Researcher: The target is a carboxymuconolactone decarboxylase family protein from Alphaproteobacteria, possibly one domain of a longer chain. Its sequence is: MSERLDYNRVAPAGAKALGGVYGYVMQSGLPVTLVTLVYLRVSQINNCAYCLDMHTRDLLKAGVKIEKLALVQAWAEAGNLFDERERAALAWAETVTRVAETNVPDDAYRAARRVFNERELVDLTIAISLMNAYNRMSISFRKTPQAVLESAA
The starting design is a 79-residue minibinder, with this sequence: VEFESDEEEEYFYDAAASFANIYRNNGGYIPASFQFYVEGFSPDPDERDDFAQYIIDNYGDELGLDSRDEVLDLLEDYQ

The two are predicted to dock like this:
């Protein structure tokens, strides 16, 4: 449960490099709610408690209903609760996150390209890659979720 | 605010511009994930006063934000 290292204090220049990518994604023109859904799905796949807590709070603040939030991990069976762009983004996030298992096959790429233009898909892939990086940093150094801090107070 | 390098100064200003853009386009609130950006120059939440003041000074009129405390409240994860 206790934090191993605070990587922001140990390597602030590295933290800034990741933060700059965060800023790029948020200025890319991709909708914030779409990106946040993707961030949640990536964090579910990687089992990152810190990021699950954070992105869940953000989706609730954005007005996403609890029913939709609960089904993000099973979006493919959720019908039209997720629109076409959301479904395409979530599918892409899954195969890219699991790259070592999937090799991101041609049919997944073609499906993504039917919904996202070249710039959108590259930016989405940068977002997915970034959240995988934050998941790894948070898990590796045991970053404490806000919900856990509040329960201990 | 004094910066140790041009890169630190640019990062700070870029984060402020991003704050304004997100606030403007995200219904008047800042996602908790914005913490990933501000951690790059202020890992301690107590060190956010200069950033909040910069937002007020440079974006406050545009965004309808009047005080440093409003900006600090927007930067909290669950409020």
């Amino acid at each position: 449960m206790s934090e191993r290292l605070d990587y922001n204090r140990v390597a602030p220049a590295g933290a800034k490099a990741l933060g700059g990518v965060y800023g790029y994604v948020m200025q890319s023109g991709l909708p914030v709610t779409l990106v946040t859904l993707v961030y949640l799905r990536v964090s579910q796949i990687n089992n990152c408690a810190y990021c699950l807590d954070m992105h869940t709070r953000d989706l609730l603040k954005a007005g996403v209903k609890i029913e939709k939030l609960a089904l993000v991990q099973a979006w493919a069976e959720a019908g039209n609760l997720f629109d076409e762009r959301e479904r395409a983004a979530l599918a892409w996030a899954e195969t890219v996150t699991r790259v070592a298992e999937t090799n991101v096959p041609d049919d997944a790429y073609r499906a993504a390209r039917r919904v996202f233009n070249e710039r959108e898909l590259v930016d989405l892939t940068i977002a997915i890659s970034l959240m995988n990086a934050y998941n790894r940093m948070s898990i590796s150094f045991r970053k404490t979720p806000q919900a856990v801090l509040e329960s201990a107070a | 605010v004094e910066f140790e390098s041009d890169e630190e100064e640019e990062y700070f200003y870029d984060a402020a511009a991003s704050f304004a853009n997100i606030y403007r386009n995200n219904g008047g609130y800042i996602p908790a994930s914005f913490q990933f950006y501000v951690e790059g120059f202020s890992p301690d939440p107590d060190e956010r006063d200069d950033f909040a003041q910069y937002i007020i000074d440079n974006y406050g009129d545009e965004l309808g934000l009047d005080s440093r405390d409003e900006v600090l409240d927007l930067l909290e994860d669950y409020q």
How does it sit?

Modeller: It lies across a helical face of the target, mostly through its own first two helices and the loop between them. One caution first: the structures are models, and whether a mutation strengthens, weakens or preserves binding is also judged by computation, not by experiment.

In helix 1, the binder's E8 forms a salt bridge with the target's K16, Y11 rests against K16 and G19, S18 hydrogen-bonds to Q27, and I22 meets M26. In the loop, N26 lies against V32, and Y29 covers K61 and A62. Helix 2 is the busiest part. S33 hydrogen-bonds to Y22, F36 sits among Y22, Y50, M54 and Y134, Y37 lies over G19, Y22 and G23, and E39 reaches N8 and K143. Near the binder's C-terminus, Y78 leans on R57 and Q146.

Researcher: Take the greasy center of helix 2 first. The mutation is F to M at position 36, where the phenylalanine touches the target's Y22, Y50, M54 and Y134. What happens?

Modeller: It is computed to be unfavorable, so the starting design remains the current lead. M36 keeps M54 and Y134 and picks up M131, but loses Y22 and Y50. A likely reason is that a flexible, non-aromatic side chain is a poorer match for a pocket lined with tyrosines.

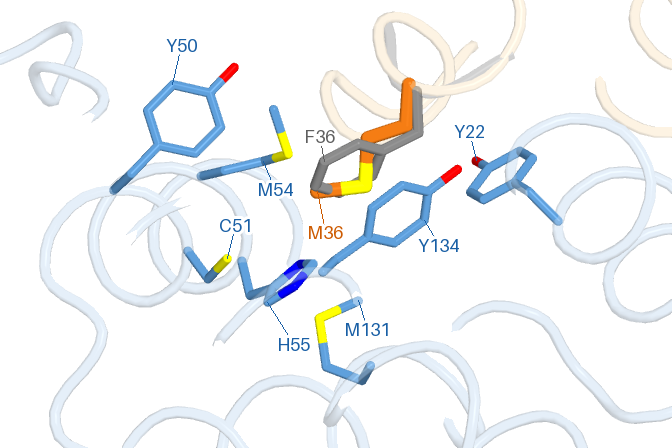
F to M at position 36, with the old side chain in gray, the new one in orange and the target's Y22, Y50, M54, M131 and Y134 among the residues in blue. Throughout, dashed lines are the polar contacts of just the one model drawn; some don't hold up in repeat predictions, and the text doesn't count them.

Researcher: Next, three mutations together: E to D at position 8, A to Q at position 17 and E to D at position 39. E8 pairs with K16, A17 has no steady contact, and E39 bonds to N8 and forms a salt bridge with K143.

Modeller: This design scores above the starting one and becomes the current lead. D8 keeps the salt bridge with K16, Q17 just reaches the target's Q27, and D39 holds N8 while giving up K143. Elsewhere, F36 gains M131, Y78 gains M54, and P43 loses R9. The shorter acids evidently still serve K16 and N8, but the three changes came together, so none can be credited alone.

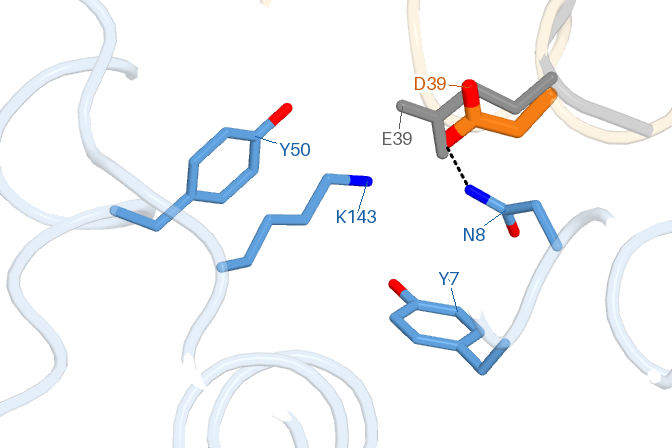
E to D at position 39, near the target's N8 and K143.

Researcher: Now Y to W at position 37, on helix 2. The tyrosine lies against G19, Y22 and G23.

Modeller: A predicted loss; the current lead stands. W37 still covers Y22 and G23 but trades G19 for Q27. Two contacts even appear elsewhere, a backbone hydrogen bond from S33 to Y22 and a salt bridge from E76 to K61. Perhaps the bulkier ring fits less well beside the small glycines.

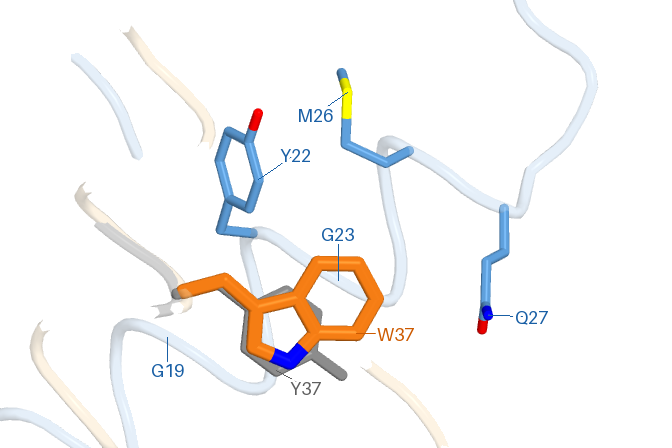
Y to W at position 37, beside the target's G19, Y22, G23 and Q27.

Researcher: Another set of three: Y to M at position 11, A to L at position 32 and D to Y at position 39. Y11 rests on K16 and G19, A32 offers a backbone hydrogen bond to D58, and D39 bonds to N8.

Modeller: Together they score below the current lead, which is unchanged. M11 touches the same two residues, and L32 keeps the backbone bond while adding contact with R57 and D58. Y39 still lies against N8 but no longer hydrogen-bonds to it. F36 also loses M131, and the backbone bond from G40 to K16 disappears. Losing the acid at position 39 may matter, though the set can't be untangled.

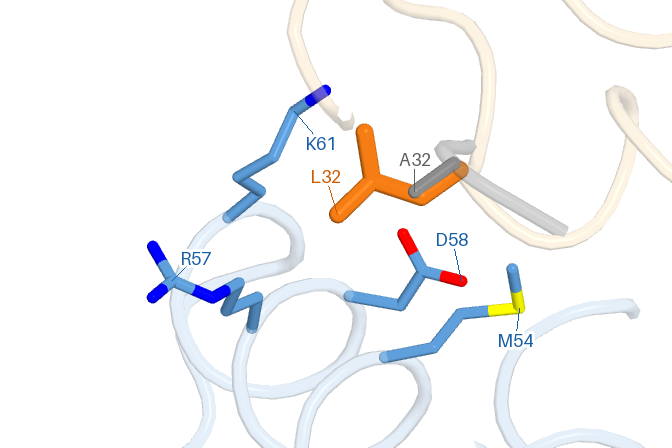
A to L at position 32, near the target's M54, R57, D58 and K61.

Researcher: Back to position 37, this time Y to N. The tyrosine there still covers G19, Y22 and G23.

Modeller: A large predicted loss, and the mutation is dropped. The model no longer places the binder reliably, so there are no new contacts to interpret. Asparagine is small and polar, and presumably can't replace the broad aromatic surface of the tyrosine.

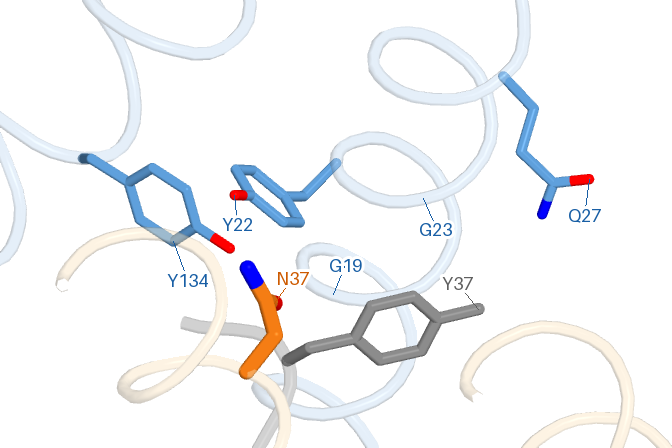
Y to N at position 37, with the target's G19, Y22, G23, Q27 and Y134.

Researcher: On helix 1, consider S to A at position 18. In the current lead this serine only grazes G23 and Q27.

Modeller: This one is computed to be favorable, and A18 is carried forward. The alanine itself makes only light contact with Q27, but nearby N21 now hydrogen-bonds to Q27, and D8 sits closer against K16. A small nonpolar residue probably suits this spot because the serine's hydroxyl was no longer finding a firm partner.

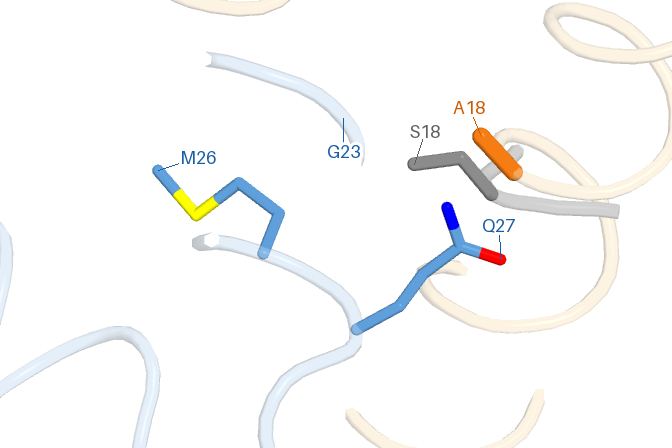
S to A at position 18, facing the target's G23, M26 and Q27.

Researcher: In the loop between the helices, the mutation is Y to N at position 29. The tyrosine lies against K61 and A62.

Modeller: A predicted gain, so N29 joins the current lead. Oddly, the asparagine makes no steady contact with the target. The only listed gain is F36 touching Y50 again. The contacts don't really explain the result; at most, they suggest the tyrosine's contact here was dispensable.

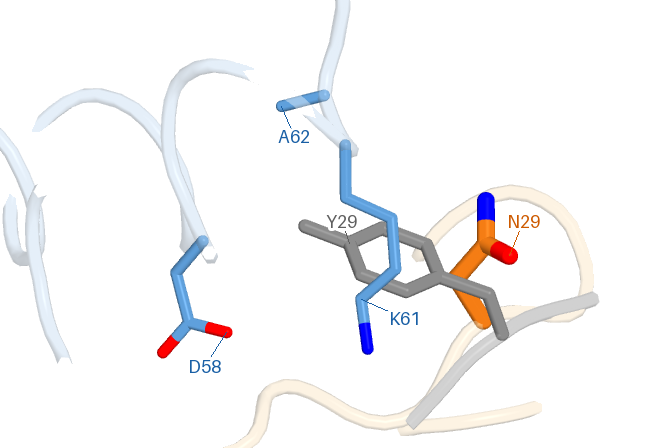
Y to N at position 29, near the target's D58, K61 and A62.

Researcher: Three more at once: E to K at position 7, S to Q at position 33 and D to S at position 77. E7 skims K16. S33 bonds to Y22, touches M54 and makes a backbone bond to D58. D77 has no steady contact.

Modeller: The design scores far below the current lead, which stays put. Yet Q33 keeps the serine's contacts and adds the target's T36 and Y39, while S77 just meets Q146. The losses lie elsewhere: N21 from Q27, N26 from V32 and F36 from Y50. K7 brings a positive charge near the positive K16, which may contribute, but no single mutation can be blamed.

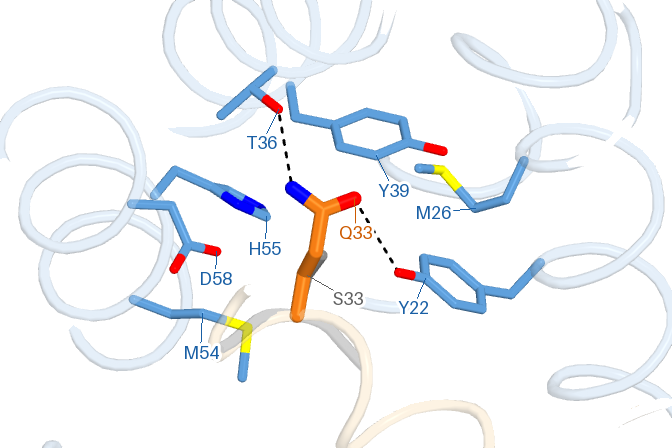
S to Q at position 33, among the target's Y22, T36, Y39, M54 and D58.

Researcher: What about Y to E at position 11, Q to R at position 17 and Q to H at position 79? Y11 lies on K16 and G19, Q17 grazes Q27, and Q79 lightly meets Q146 and L149.

Modeller: Computed to be unfavorable, with the current lead kept. E11 has only slight contact with K16 despite its opposite charge, and G19 is lost. R17 still grazes Q27, and H79 swaps L149 for E150. F36 also lets go of Y22 and M131, although Y37 gains G20 and F41 gains K16. Losing the aromatic ring at position 11 is a plausible part of the cost.

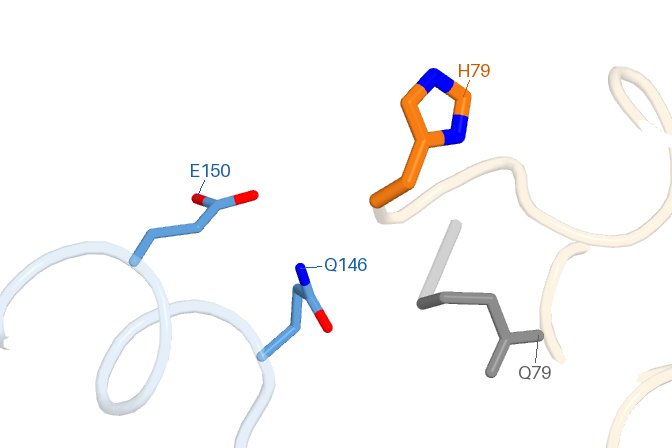
Q to H at position 79, near the target's Q146 and E150.

Researcher: Then Y to H at position 11, Y to M at position 78 and Q to N at position 79. Y11 has the contacts just described, Y78 covers M54, R57 and Q146, and Q79 touches Q146 and L149 lightly.

Modeller: A large predicted loss, so all three are set aside. H11 keeps K16 but not G19. M78 shrinks to a light touch on R57, and N79 grazes Q146 and E150. F36 loses M131 too. Two tyrosines give up contact here, probably including useful aromatic surface, but their shares can't be separated.

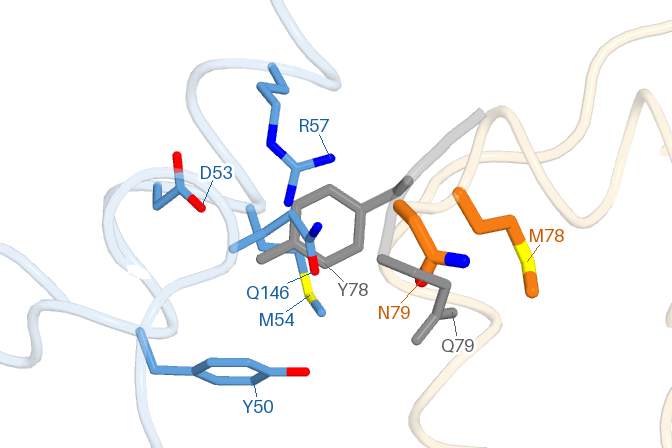
Y to M at position 78 and Q to N at position 79, near the target's M54, R57 and Q146.

Researcher: Position 11 again, Y to F, together with Q to N at position 17 and G to K at position 40. G40 makes a backbone hydrogen bond to K16.

Modeller: This too falls far below the current lead, which is retained. F11 rests on K16 but loses G19, and N17 still skims Q27. K40 now puts a positive charge close to the positive K16, in place of the backbone bond. Repulsion there is a reasonable suspect, though not an isolated one.

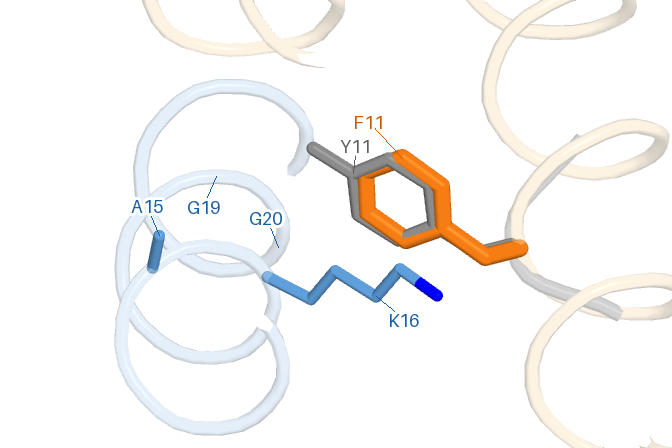
Y to F at position 11, with the target's A15, K16, G19 and G20.

Researcher: So test Y to F at position 11 alone. The tyrosine sits on K16 and G19.

Modeller: Alone, it still scores below the current lead, but the drop is smaller than for the previous set. F11 keeps both K16 and G19, and the one listed loss is F36 from Y50. The ring is unchanged, so the tyrosine's hydroxyl seems worth keeping, though the contacts don't show what it does. The current lead holds.

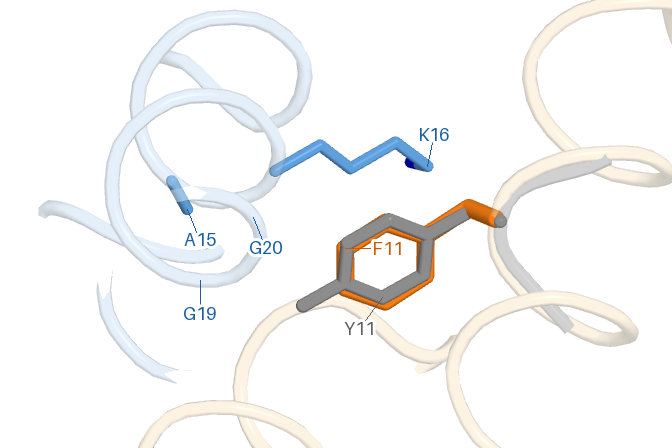
Y to F at position 11 as a single mutation, with the target's A15, K16, G19 and G20.

Researcher: Now A to S at position 18, D to E at position 77 and Q to M at position 79. A18 lies against Q27, D77 has no steady contact, and Q79 lightly meets Q146 and L149.

Modeller: A predicted loss, leaving the current lead in place. S18 does hydrogen-bond to Q27, and E77 grazes K61 and Q146. However, M79 has no steady contact, and N21 no longer rests against Q27. The new hydrogen bond may simply not repay what is lost around it, and the trio can't be split.

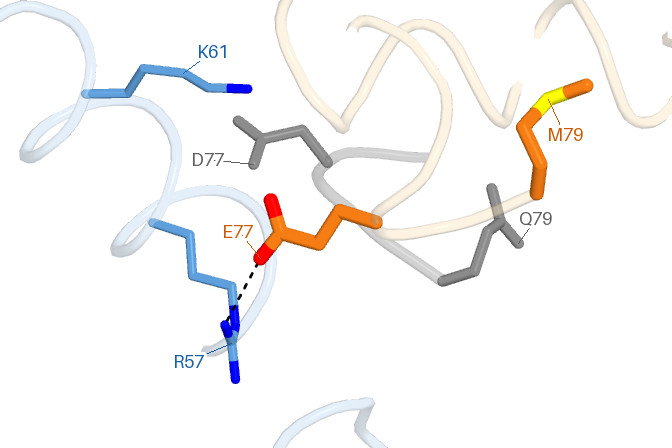
D to E at position 77 and Q to M at position 79, near the target's R57 and K61, with the old binder laid onto the new pose.

Researcher: A gentler one, near the start of helix 1: E to D at position 7, where the glutamate only skims K16.

Modeller: It is computed to be neutral, about level with the current lead, so it isn't adopted. D7 skims K16 just as before. The charge is the same and the contact slight, which fits the lack of change.

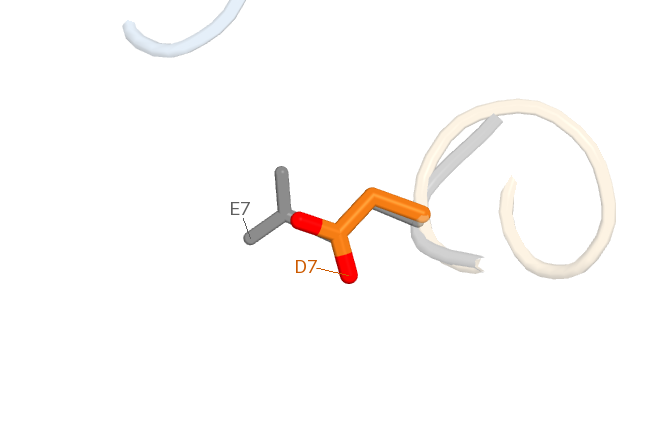
E to D at position 7, with no target residue close enough to be drawn.

Researcher: Next, I to Y at position 22, I to L at position 30 and S to P at position 33. I22 meets M26, I30 makes a backbone hydrogen bond to K61, and S33 bonds to Y22 and D58 while touching M54.

Modeller: Far below the current lead, which is kept. The binder has no dependable placement in the model, so new contacts can't be read. Proline lacks a polar side chain to replace the serine's hydrogen bond with Y22, which may be one factor among the three.

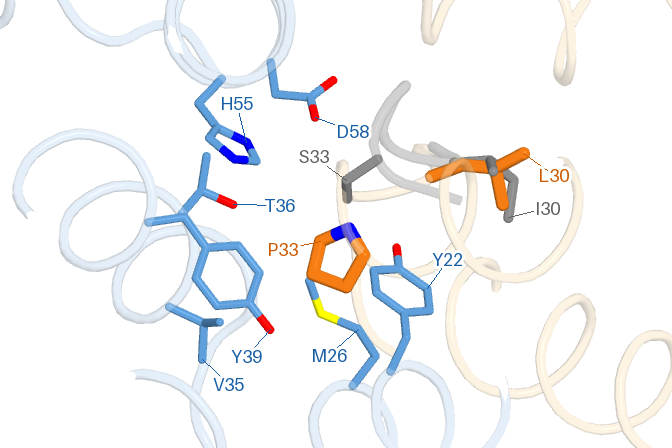
I to L at position 30 and S to P at position 33, with the target's Y22, M26, H55 and D58 and the variant laid onto the earlier design's pose.

Researcher: And N to F at position 26, F to M at position 34 and D to I at position 39? N26 touches V32, F34 makes a backbone bond to Y22, and D39 hydrogen-bonds to N8.

Modeller: Strongly unfavorable by prediction, so none is carried forward. F26 actually gains D58, K61 and A62, and M34 keeps its backbone bond. I39 still touches N8 but can't hydrogen-bond to it through its side chain. F36 loses Y50 and M131, and G40 loses K16. The added greasy contact doesn't make up for the rest, whichever mutation is mainly responsible.

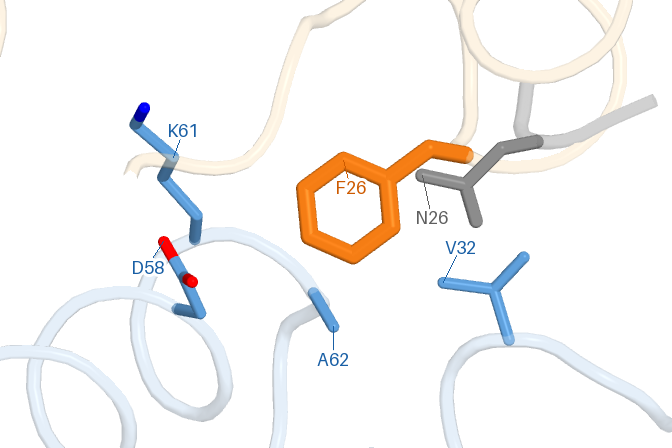
N to F at position 26, near the target's V32, D58, K61 and A62.

Researcher: Which design stands at the end?

Modeller: The one with D8, Q17, A18, N29 and D39, which is predicted to be far better than the start. Its full sequence is: VEFESDEDEEYFYDAAQAFANIYRNNGGNIPASFQFYVDGFSPDPDERDDFAQYIIDNYGDELGLDSRDEVLDLLEDYQ

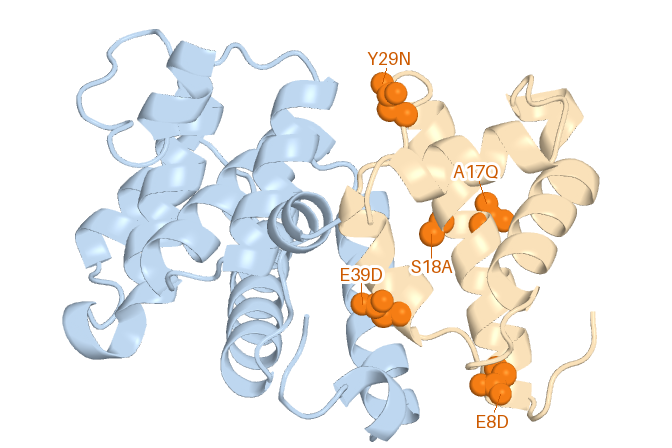
The whole final complex, with the target in pale blue, the binder in pale orange and the side chains that differ from the start as orange spheres.

Researcher: What does this target want from a binder, then?

Modeller: The predictions favor aromatic side chains at the center. F36 fills the pocket formed by Y22, Y50, M54, M131 and Y134, and methionine alone is worse there. Y37 covers G19, Y22 and G23; tryptophan costs something, and asparagine far more. Y11 should stay tyrosine, since even phenylalanine alone scores lower, and the sets containing methionine, glutamate or histidine there also lose. Y78 probably belongs with them, though its only replacement came in company.

Around that core, they favor small or polar residues matched to their neighbors. An acid at position 8 faces K16, and D39 bonds to N8; both sets that put a nonacidic residue at position 39 lose. S33 bonds to Y22, and neither set that replaces it does well. Alanine suits position 18, and asparagine beats tyrosine at position 29, for reasons the contacts leave open.

As for what to avoid, extra positive charge near K16 looks risky, though lysine at positions 7 and 40 was only seen alongside other mutations. Nor is more contact a promise of better binding: L32, Q33 and F26 all add some, yet each appears in a design predicted to be worse.